Q: The target is an NlpC/P60 family protein from Lactobacillus.

Target sequence: MSRLFKFTLATTIAVTGVVVSNSLKPVKAKAAGVIAKVNYVPGYGIAVWNNINGGHTTGQYLPHGSRWVVVKTSYDKQGRLWYDLGHNHWVLASYTVSDSTPVSQSASANTSVKASAQAIINFALKQQGKPYVYGAAGPSAFDCSGLTSYVYKQVTGRYIGRTTYNQLNAGTRVSVSQLQPGDLVFWGNYHVGIYIGNGQYIHSPQPGQSVTVANISSYYYPSYGVRVL

Starting minibinder sequence: MNKKEEAIKTIEELKKKFPEMADDLQTIILFAKEVETLEDLEEFMVPFEASYNKVKSGEFKVDEEEKTIAYEIYKALKAWEKELKSQ

Predicted starting complex, target first:
Amino acid sequence: MSRLFKFTLATTIAVTGVVVSNSLKPVKAKAAGVIAKVNYVPGYGIAVWNNINGGHTTGQYLPHGSRWVVVKTSYDKQGRLWYDLGHNHWVLASYTVSDSTPVSQSASANTSVKASAQAIINFALKQQGKPYVYGAAGPSAFDCSGLTSYVYKQVTGRYIGRTTYNQLNAGTRVSVSQLQPGDLVFWGNYHVGIYIGNGQYIHSPQPGQSVTVANISSYYYPSYGVRVL
Amino acid sequence: MNKKEEAIKTIEELKKKFPEMADDLQTIILFAKEVETLEDLEEFMVPFEASYNKVKSGEFKVDEEEKTIAYEIYKALKAWEKELKSQ
């Protein structure tokens, strides 16, 4: 272990890197290979995946601004580029920038609220791949509001309502431009998901599909959000 | 065909024409089938009206495919709304 590792990496790992597995290697001052720097939402982290096609989160997240050595690259079935950070610990390359590129600055925010929102997002991402079933609210299958209800109940103990309509009243209404990670995001009273930042949300979409991350589209733009936290 | 059926058919044709957006369009079709009343439709329309206005104003920078989808869906829903208001 180098002297630089003890103060910079140990400080970074002690502050931020403790959430990563032993098989991951945060960048040291003399790291070899391509460096990917997480560029996501200040104060939040990106999920790590065990497989790029139909995998699961490892349960780990990499903080915004953290730096990692890329050991492999691959494209998934949808043509998206992924980086392996070691031992099949995959992240989407679109959540990273080159080491020389500045990342978004940390916004001033309540640390307890950010920690709760991060826990909501991490747990929601663990539900990916579970099938849509009408009327289901977990643990093995979900409809749209069943997923949001399950996640909030499991992480916070709060019951936010079973139906999309009931969940409109689960917290403070916010505009789409004010969405923050963890907010509920609504398309009228017909559909609900969990906003995860950068124009993305996680939801249980429809029969024949499974819980997945999607981008907010230009032709089916959300109506508003609800801030539960 | 009534305007509800015409709107659903419009979205089905868009799904065939733009397969890369088919999952989103299929979700929209399933929700459209659940709309029964004028009140249901006006609530269902809110996201599409927002999209249409932002594409038209240039706030959303979109390609021709996205523009076509946003315009054709909104116009079909407005025709359906007009029908329900006339009843």
């Amino acid at each position: 272990m180098s002297r630089l590792f003890k103060f910079t990496l140990a400080t970074t790992i002690a502050v931020t890197g403790v959430v990563v597995s032993n098989s991951l290697k945060p960048v040291k001052a003399k790291a070899a290979g391509v460096i990917a720097k997480v560029n996501y939402v200040p104060g939040y982290g990106i999920a790590v995946w065990n497989n790029i096609n139909g995998g699961h989160t490892t349960g780990q997240y990499l903080p915004h601004g953290s730096r990692w050595v890329v050991v492999k690259t691959s494209y998934d079935k949808q043509g998206r580029l992924w980086y392996d950070l070691g031992h099949n610990h995959w992240v989407l390359a679109s959540y990273t920038v080159s080491d020389s590129t500045p990342v978004s600055q940390s916004a001033s925010a309540n640390t307890s609220v950010k920690a709760s929102a991060q826990a909501i997002i991490n747990f929601a991402l663990k539900q990916q791949g579970k099938p849509y079933v009408y009327g289901a609210a977990g643990p093995s299958a979900f409809d749209c509001s069943g997923l949001t209800s399950y996640v909030y109940k499991q992480v916070t103990g709060r019951y936010i309502g079973r139906t999309t309509y009931n969940q409109l009243n689960a917290g403070t209404r916010v505009s789409v431009s004010q969405l923050q990670p963890g907010d509920l995001v609504f398309w009228g009273n017909y559909h609900v998901g969990i906003y995860i930042g950068n124009g993305q949300y996680i939801h249980s979409p429809q029969p024949g599909q499974s819980v997945t991350v999607a981008n907010i589209s230009s032709y089916y733009y959300p109506s508003y959000g609800v801030r539960v936290l | 065909m009534n305007k509800k059926e015409e709107a659903i058919k419009t979205i089905e044709e868009l799904k065939k024409k733009f397969p890369e957006m088919a999952d989103d369009l299929q979700t929209i079709i399933l929700f459209a089938k659940e709309v029964e009343t004028l009140e249901d439709l006006e609530e269902f329309m809110v996201p599409f009206e927002a999209s249409y206005n932002k594409v038209k104003s240039g706030e959303f920078k979109v390609d021709e495919e996205e523009k076509t989808i946003a315009y054709e869906i909104y116009k079909a829903l407005k025709a359906w709304e007009k029908e329900l208001k006339s009843q």

A: All structures and binding effects discussed here are computed predictions, not measurements.

Q: The first variant combines D40A and P47T in binder helix 3. Asp40 makes a backbone hydrogen bond to target Tyr190, and Pro47 rests against target Trp187 and Tyr220. Is binding gained or reduced?

A: Reduced, by prediction, so the starting design remains the parent. The variant cannot be placed reliably on the target. Threonine may fit the aromatic rings less well than proline does, but either mutation could be responsible.

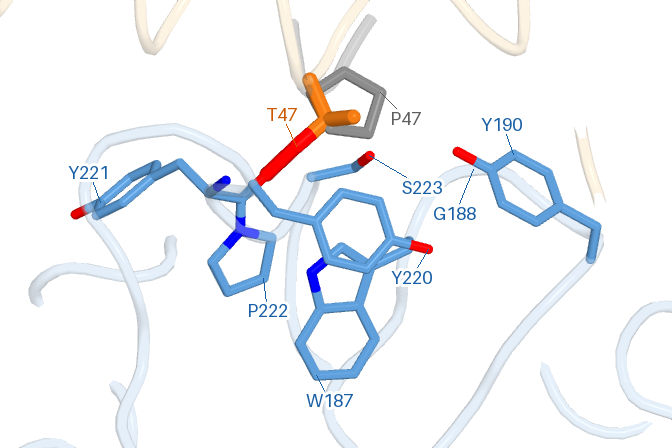
P47T near target Trp187 and Tyr220, with the old side chain gray, the new one orange and target residues blue. These views use one predicted model apiece and draw its polar contacts as dashes; the text goes by what most predictions agree on, which may be fewer bonds.

Q: On the same helix, Glu43 hydrogen-bonds to target Asn189, and Lys54 lies against target Tyr221. True or false: E43G with K54Y would cost some binding.

A: True, binding is predicted to fall, and no dependable pose emerges. Glycine may loosen the helix, or tyrosine may crowd target Tyr221.

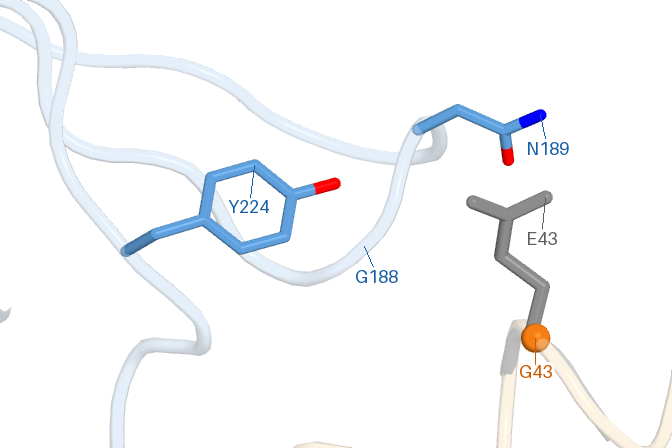
E43G overlaid on the parent's pose, near target Gly188 and Asn189.

Q: Ile28, in binder helix 2, touches target Tyr219 and Tyr220. How would you describe the impact of I28M together with E43K, which replaces the partner of target Asn189?

A: Negative, the predictions suggest. The new contacts are uncertain, so the loss of isoleucine's branched shape cannot be separated from the charge reversal.

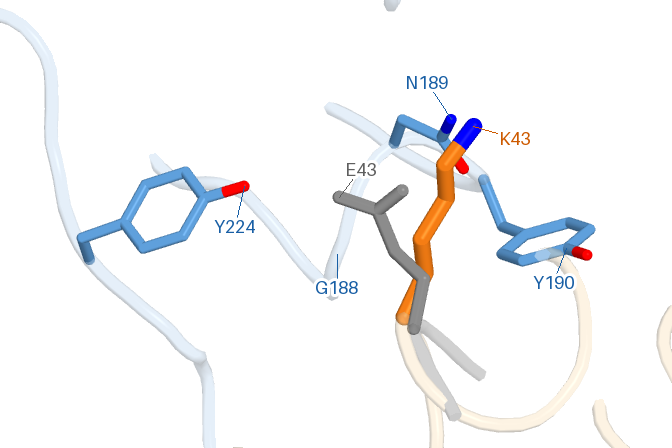
E43K overlaid on the parent's pose, near target Asn189 and Tyr190.

Q: Binder Gln26 meets target Gln206, while Ser51 in helix 3 hydrogen-bonds to the target backbone at Ser218, Tyr220 and Tyr221. After Q26T and S51E, does the binder bind more or less avidly?

A: Less avidly, it seems from the modelling, with no clear docking position. Glutamate is probably too long to sit so near the backbone, although Q26T may contribute.

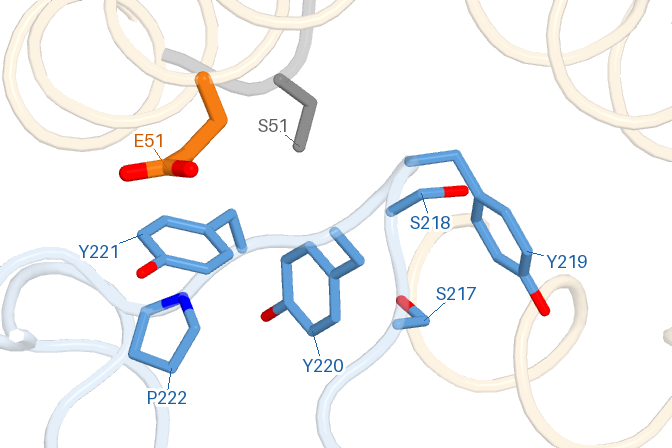
S51E overlaid on the parent's pose, near target Ser218, Tyr220 and Tyr221.

Q: Phe60, in a binder loop, leans on target Ser218 and Tyr221. Is binding gained or reduced with F60Y?

A: Predicted binding is reduced, and the placement becomes unreliable. Only a hydroxyl is added, which suggests that the ring's tip has little room or no suitable polar partner.

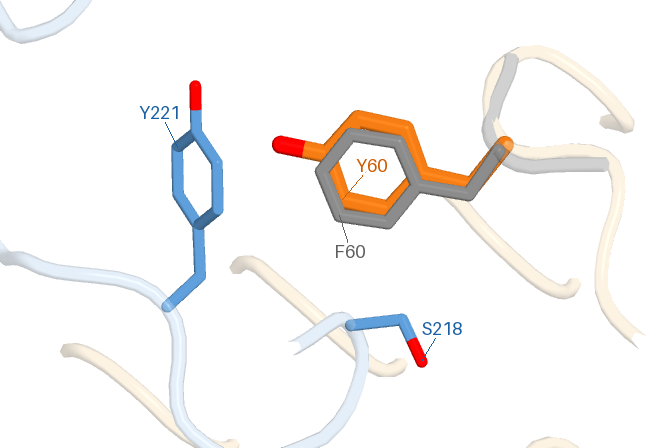
F60Y overlaid on the parent's pose, beside target Ser218 and Tyr221.

Q: Binder Met21, in a loop, and Asp24, in helix 2, both touch target Tyr219, the aspartate with a hydrogen bond. True or false: M21Y with D24V would weaken binding.

A: True, a loss is predicted, without a trustworthy pose. Valine's side chain cannot make that hydrogen bond, and tyrosine adds bulk; either could matter.

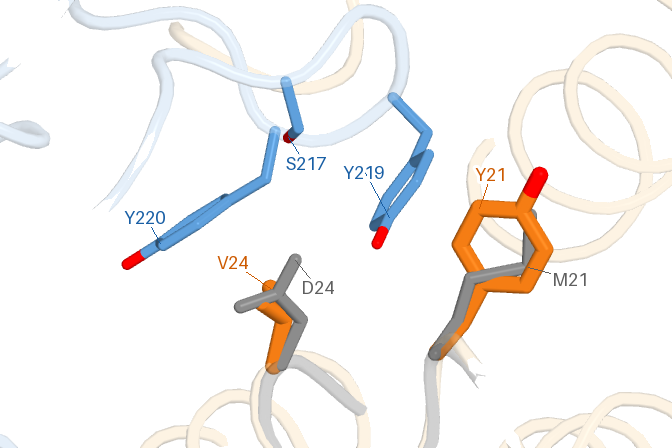
D24V and M21Y overlaid on the parent's pose, near target Tyr219.

Q: In binder helix 3, Phe48 sits against target Tyr220 and Lys54 against target Tyr221. What is the impact of F48V with K54E?

A: Most likely negative, as computed, and the binding arrangement is unresolved. Valine probably cannot fill the space of the aromatic ring, though the charge reversal may also hurt.

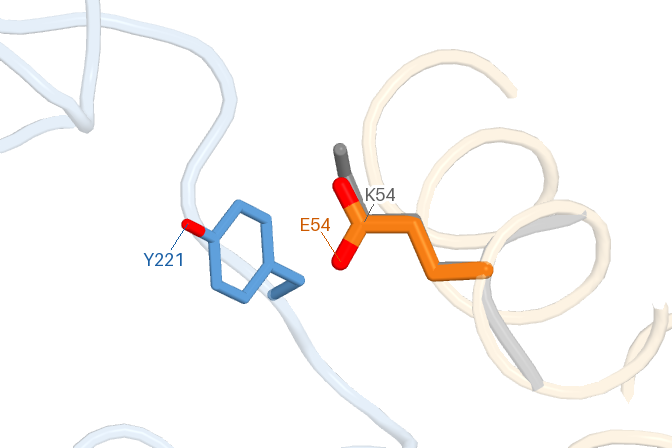
K54E overlaid on the parent's pose, beside target Tyr221.

Q: Ile69, in binder helix 4, contacts target Tyr219. After I69L, is binding more or less avid?

A: Apparently neither; predicted binding looks unchanged. Leucine touches the same tyrosine, so either hydrophobic shape seems to serve. The parent keeps Ile69.

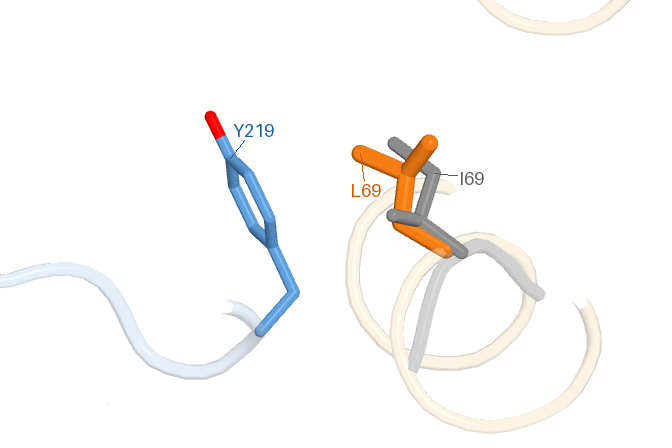
I69L beside target Tyr219.

Q: Leu25, in binder helix 2, only grazes target Tyr219. Is binding gained or reduced with L25F?

A: Gained, by a large predicted margin, and this variant becomes the parent. Phe25 packs against that tyrosine, probably because its larger ring spans a gap that leucine leaves. Elsewhere, binder Thr27 switches its hydrogen bonding from target Gln206 to Gln209, and binder Phe44 gains a backbone hydrogen bond to target Tyr190.

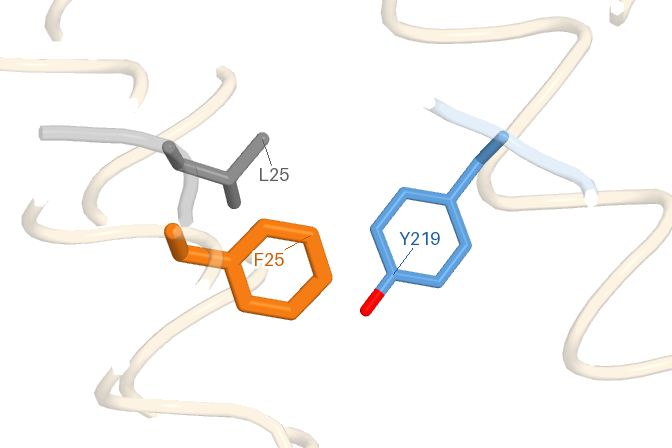
L25F beside target Tyr219.

Q: In this parent, Asp24 hydrogen-bonds to target Tyr219 and Leu30 rests on target Gln206. True or false: D24F with L30V would cost some binding.

A: True, modelled binding drops. Phe24 contacts target Tyr219 and Tyr220, while Val30 hardly reaches target Gln206. The binder shifts, Phe25 loses its packing, and Glu43 loses contacts with target Gly188 and Asn189. The new ring may displace its useful neighbor, but neither mutation is isolated.

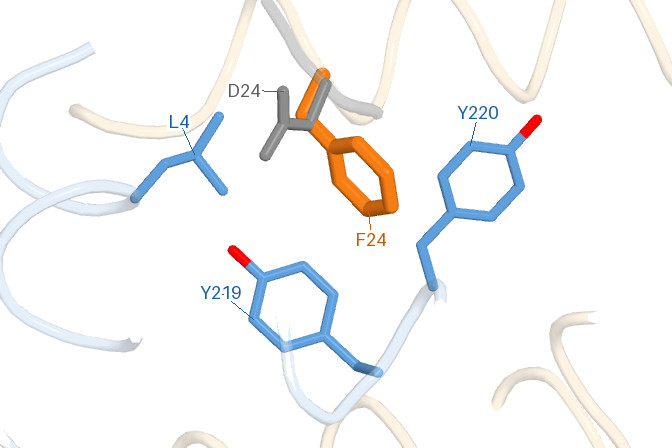
D24F near target Tyr219 and Tyr220, with the parent overlaid on the new pose.

Q: How would you describe the impact of F48G, which removes the binder ring lying against target Tyr220?

A: Strongly negative, by prediction, with no credible pose. Glycine probably leaves a cavity and destabilizes helix 3. A need for bulk here also fits the earlier variant containing F48V.

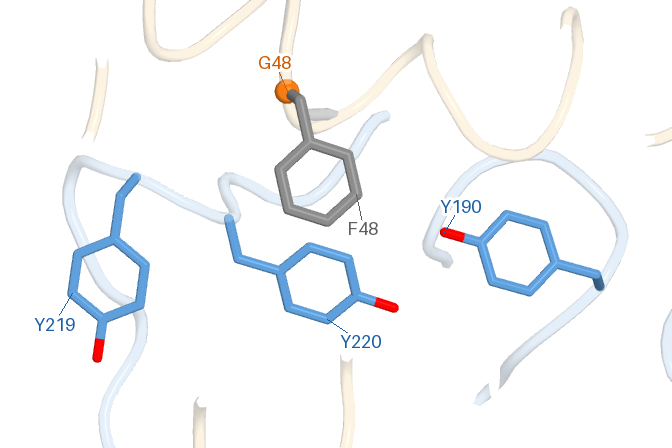
F48G overlaid on the parent's pose, near target Tyr190, Tyr219 and Tyr220.

Q: In binder helix 4, Glu66 just brushes target Ser218, and Ala70 touches target Tyr219. After E66D and A70V, does the binder bind more or less avidly?

A: Far less avidly, the modelling suggests, and its position is uncertain. Valine may overfill the space beside the tyrosine, although shortening the acidic side chain could also matter.

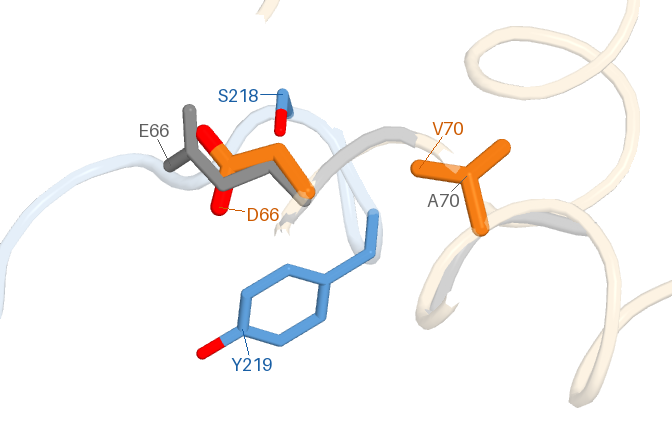
E66D and A70V overlaid on the parent's pose, near target Ser218 and Tyr219.

Q: Binder Thr27 hydrogen-bonds to target Gln209, and binder Phe44 meets target Tyr190 through packing and a backbone hydrogen bond. Is binding gained or reduced with T27M and F44R?

A: Gained, as computed, and both are carried forward. Met27 lies against target His203, Pro205, Gln206 and Tyr220, while Arg44 preserves the contacts with target Tyr190. In the shifted pose, binder Glu43 trades contacts at target Gly188 and Asn189 for a hydrogen bond to Tyr165, and binder Ile28 leaves target Tyr220. Methionine's long, nonpolar reach is a plausible cause, but the pairing prevents assigning credit.

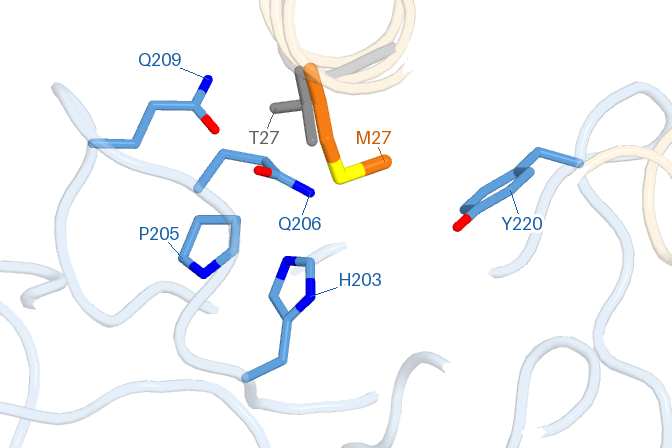
T27M near target His203, Pro205, Gln206 and Tyr220, with the parent overlaid on the new pose.

Q: Binder Ser51 hydrogen-bonds to the target backbone around Tyr220. True or false: S51F would cost some binding.

A: True, and the predicted loss is large, leaving no reliable pose. Phenylalanine lacks the hydroxyl and is much bigger. As with S51E, the inference is that this spot needs a small hydrogen-bonding side chain.

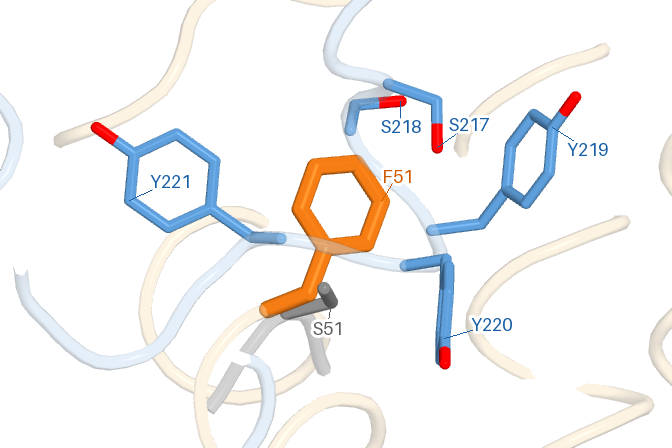
S51F overlaid on the parent's pose, near target Ser218 through Tyr221.

Q: Binder Met21 touches target Tyr219, and binder Arg44 has packing and a backbone hydrogen bond with target Tyr190. What is the impact of M21H with the reversion R44F?

A: Positive, the predictions indicate, making this the parent. His21 keeps the packing and adds a hydrogen bond to target Tyr219; Phe44 packs against target Tyr190 without the backbone bond in this model. The pose moves, bringing binder Asp23 and Gln26 to target Gln206, and binder Met27 to target His191. Histidine's polar ring, the restored phenylalanine or both could explain the gain.

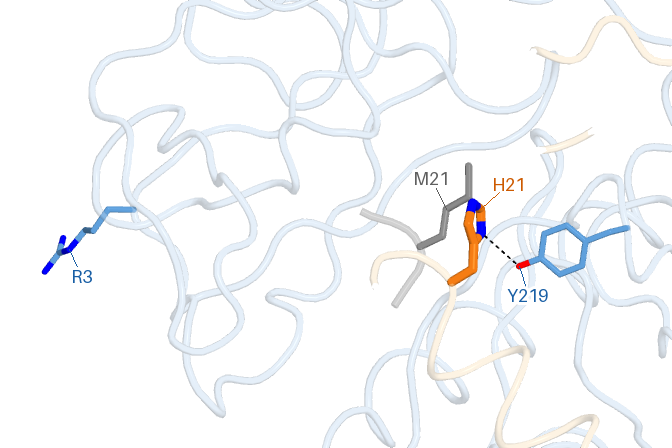
M21H near target Tyr219 and Arg3.

Q: Binder Phe25 lies against target Tyr219. Binder Glu43 touches target Gly188 through Tyr190, hydrogen-bonding to the Asn189 backbone. After F25L and E43T, is binding more or less avid?

A: Less avid, it seems from the prediction. Leu25 scarcely reaches its tyrosine, and Thr43 touches only target Tyr190, although binder Met27 gains contact with target His203 and Gln206. Given the effect of L25F alone, losing that ring probably contributes.

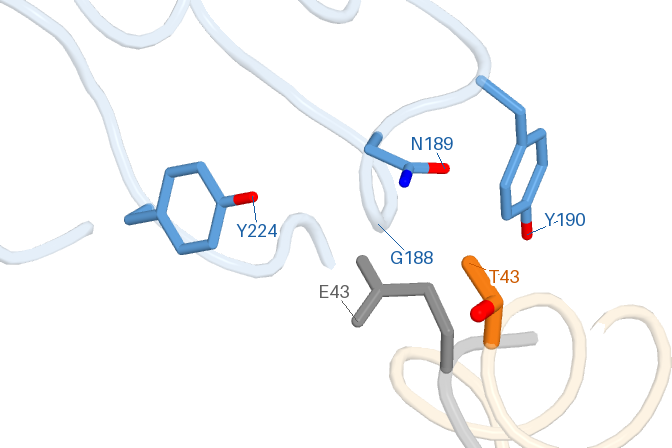
E43T near target Gly188, Asn189 and Tyr190.

Q: Leu30, in binder helix 2, now only skims target Gln206 and Pro207. Is binding gained or reduced with L30G?

A: Gained, with a large predicted improvement, so Gly30 joins the parent. Glycine itself hardly touches target Gln206, but the binder repositions. Its Gln26 meets target Gln209, its Met27 reaches target His203, and its Asp23 exchanges earlier contacts for a backbone hydrogen bond to target Gln209. Removing bulk may let the helix settle against this target loop, though the contacts don't fully explain so large a gain.

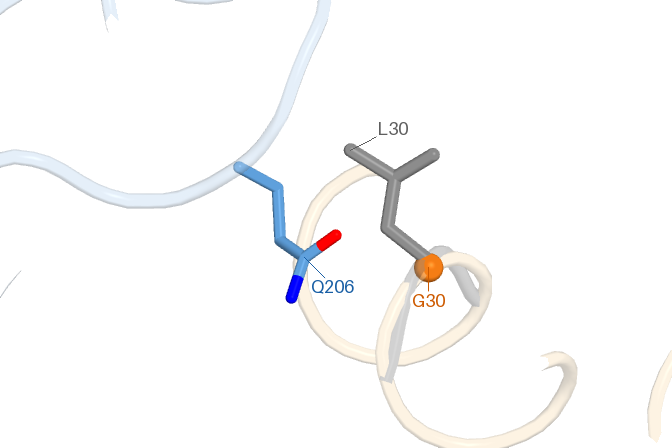
L30G beside target Gln206, with the parent overlaid on the new pose.

Q: Binder Glu43 now makes only glancing contact with target Asn189 and Tyr190. True or false: E43Q would cost some binding.

A: False; predicted binding is retained, and the parent stays. Gln43 packs against target Asn189 and hydrogen-bonds to its side chain and backbone. Those bonds may merely replace ones made with water.

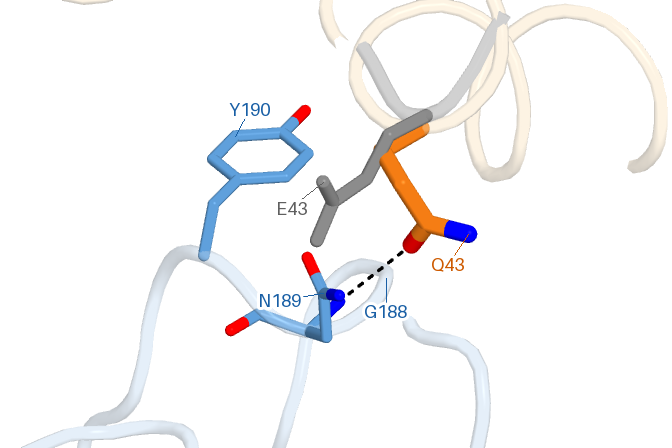
E43Q near target Gly188, Asn189 and Tyr190.

Q: Which design is best overall?

A: The one carrying M21H, L25F, T27M and L30G, which is predicted to bind far better than the start, with a confidently modelled interface.

Its sequence: MNKKEEAIKTIEELKKKFPEHADDFQMIIGFAKEVETLEDLEEFMVPFEASYNKVKSGEFKVDEEEKTIAYEIYKALKAWEKELKSQ

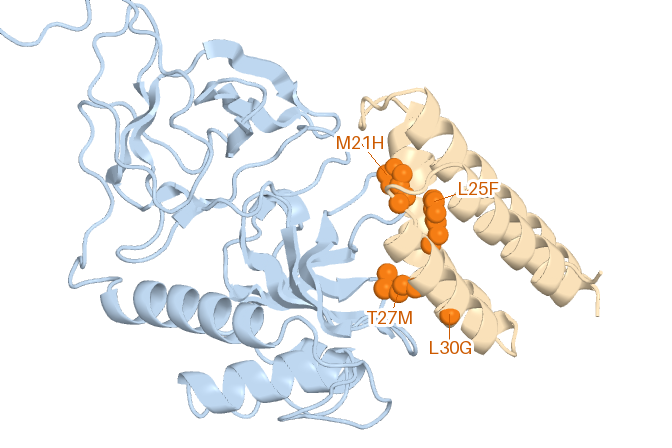
The final complex, with the target pale blue, the binder pale orange and side chains that differ from the start as orange spheres.

Q: What does this target want from a binder?

A: The predictions favor close packing around its aromatic residues. Target Tyr219 is surrounded by the binder's aromatic Phe25, hydrogen-bonding His21 and Asp24, small Ala70, and Ile69, where leucine also serves. Target Tyr220 meets the binder's nonpolar Ile28, Pro47 and Phe48, while target Tyr190 meets binder Phe31 and Phe44.

They also favor a small hydroxyl-bearing Ser51 against the target backbone, a long, flexible Met27 reaching toward target His203, and glycine at binder position 30. Support for binder positions 25, 30, 48 and 51 is clearest, since single mutations there have large effects.

The models argue against enlarging binder Ser51, shrinking Phe48 or Phe25, adding a hydroxyl to Phe60 and, less certainly, making Asp24 hydrophobic or Ala70 bigger. Extra hydrogen bonds at binder position 43 bring no predicted benefit by themselves.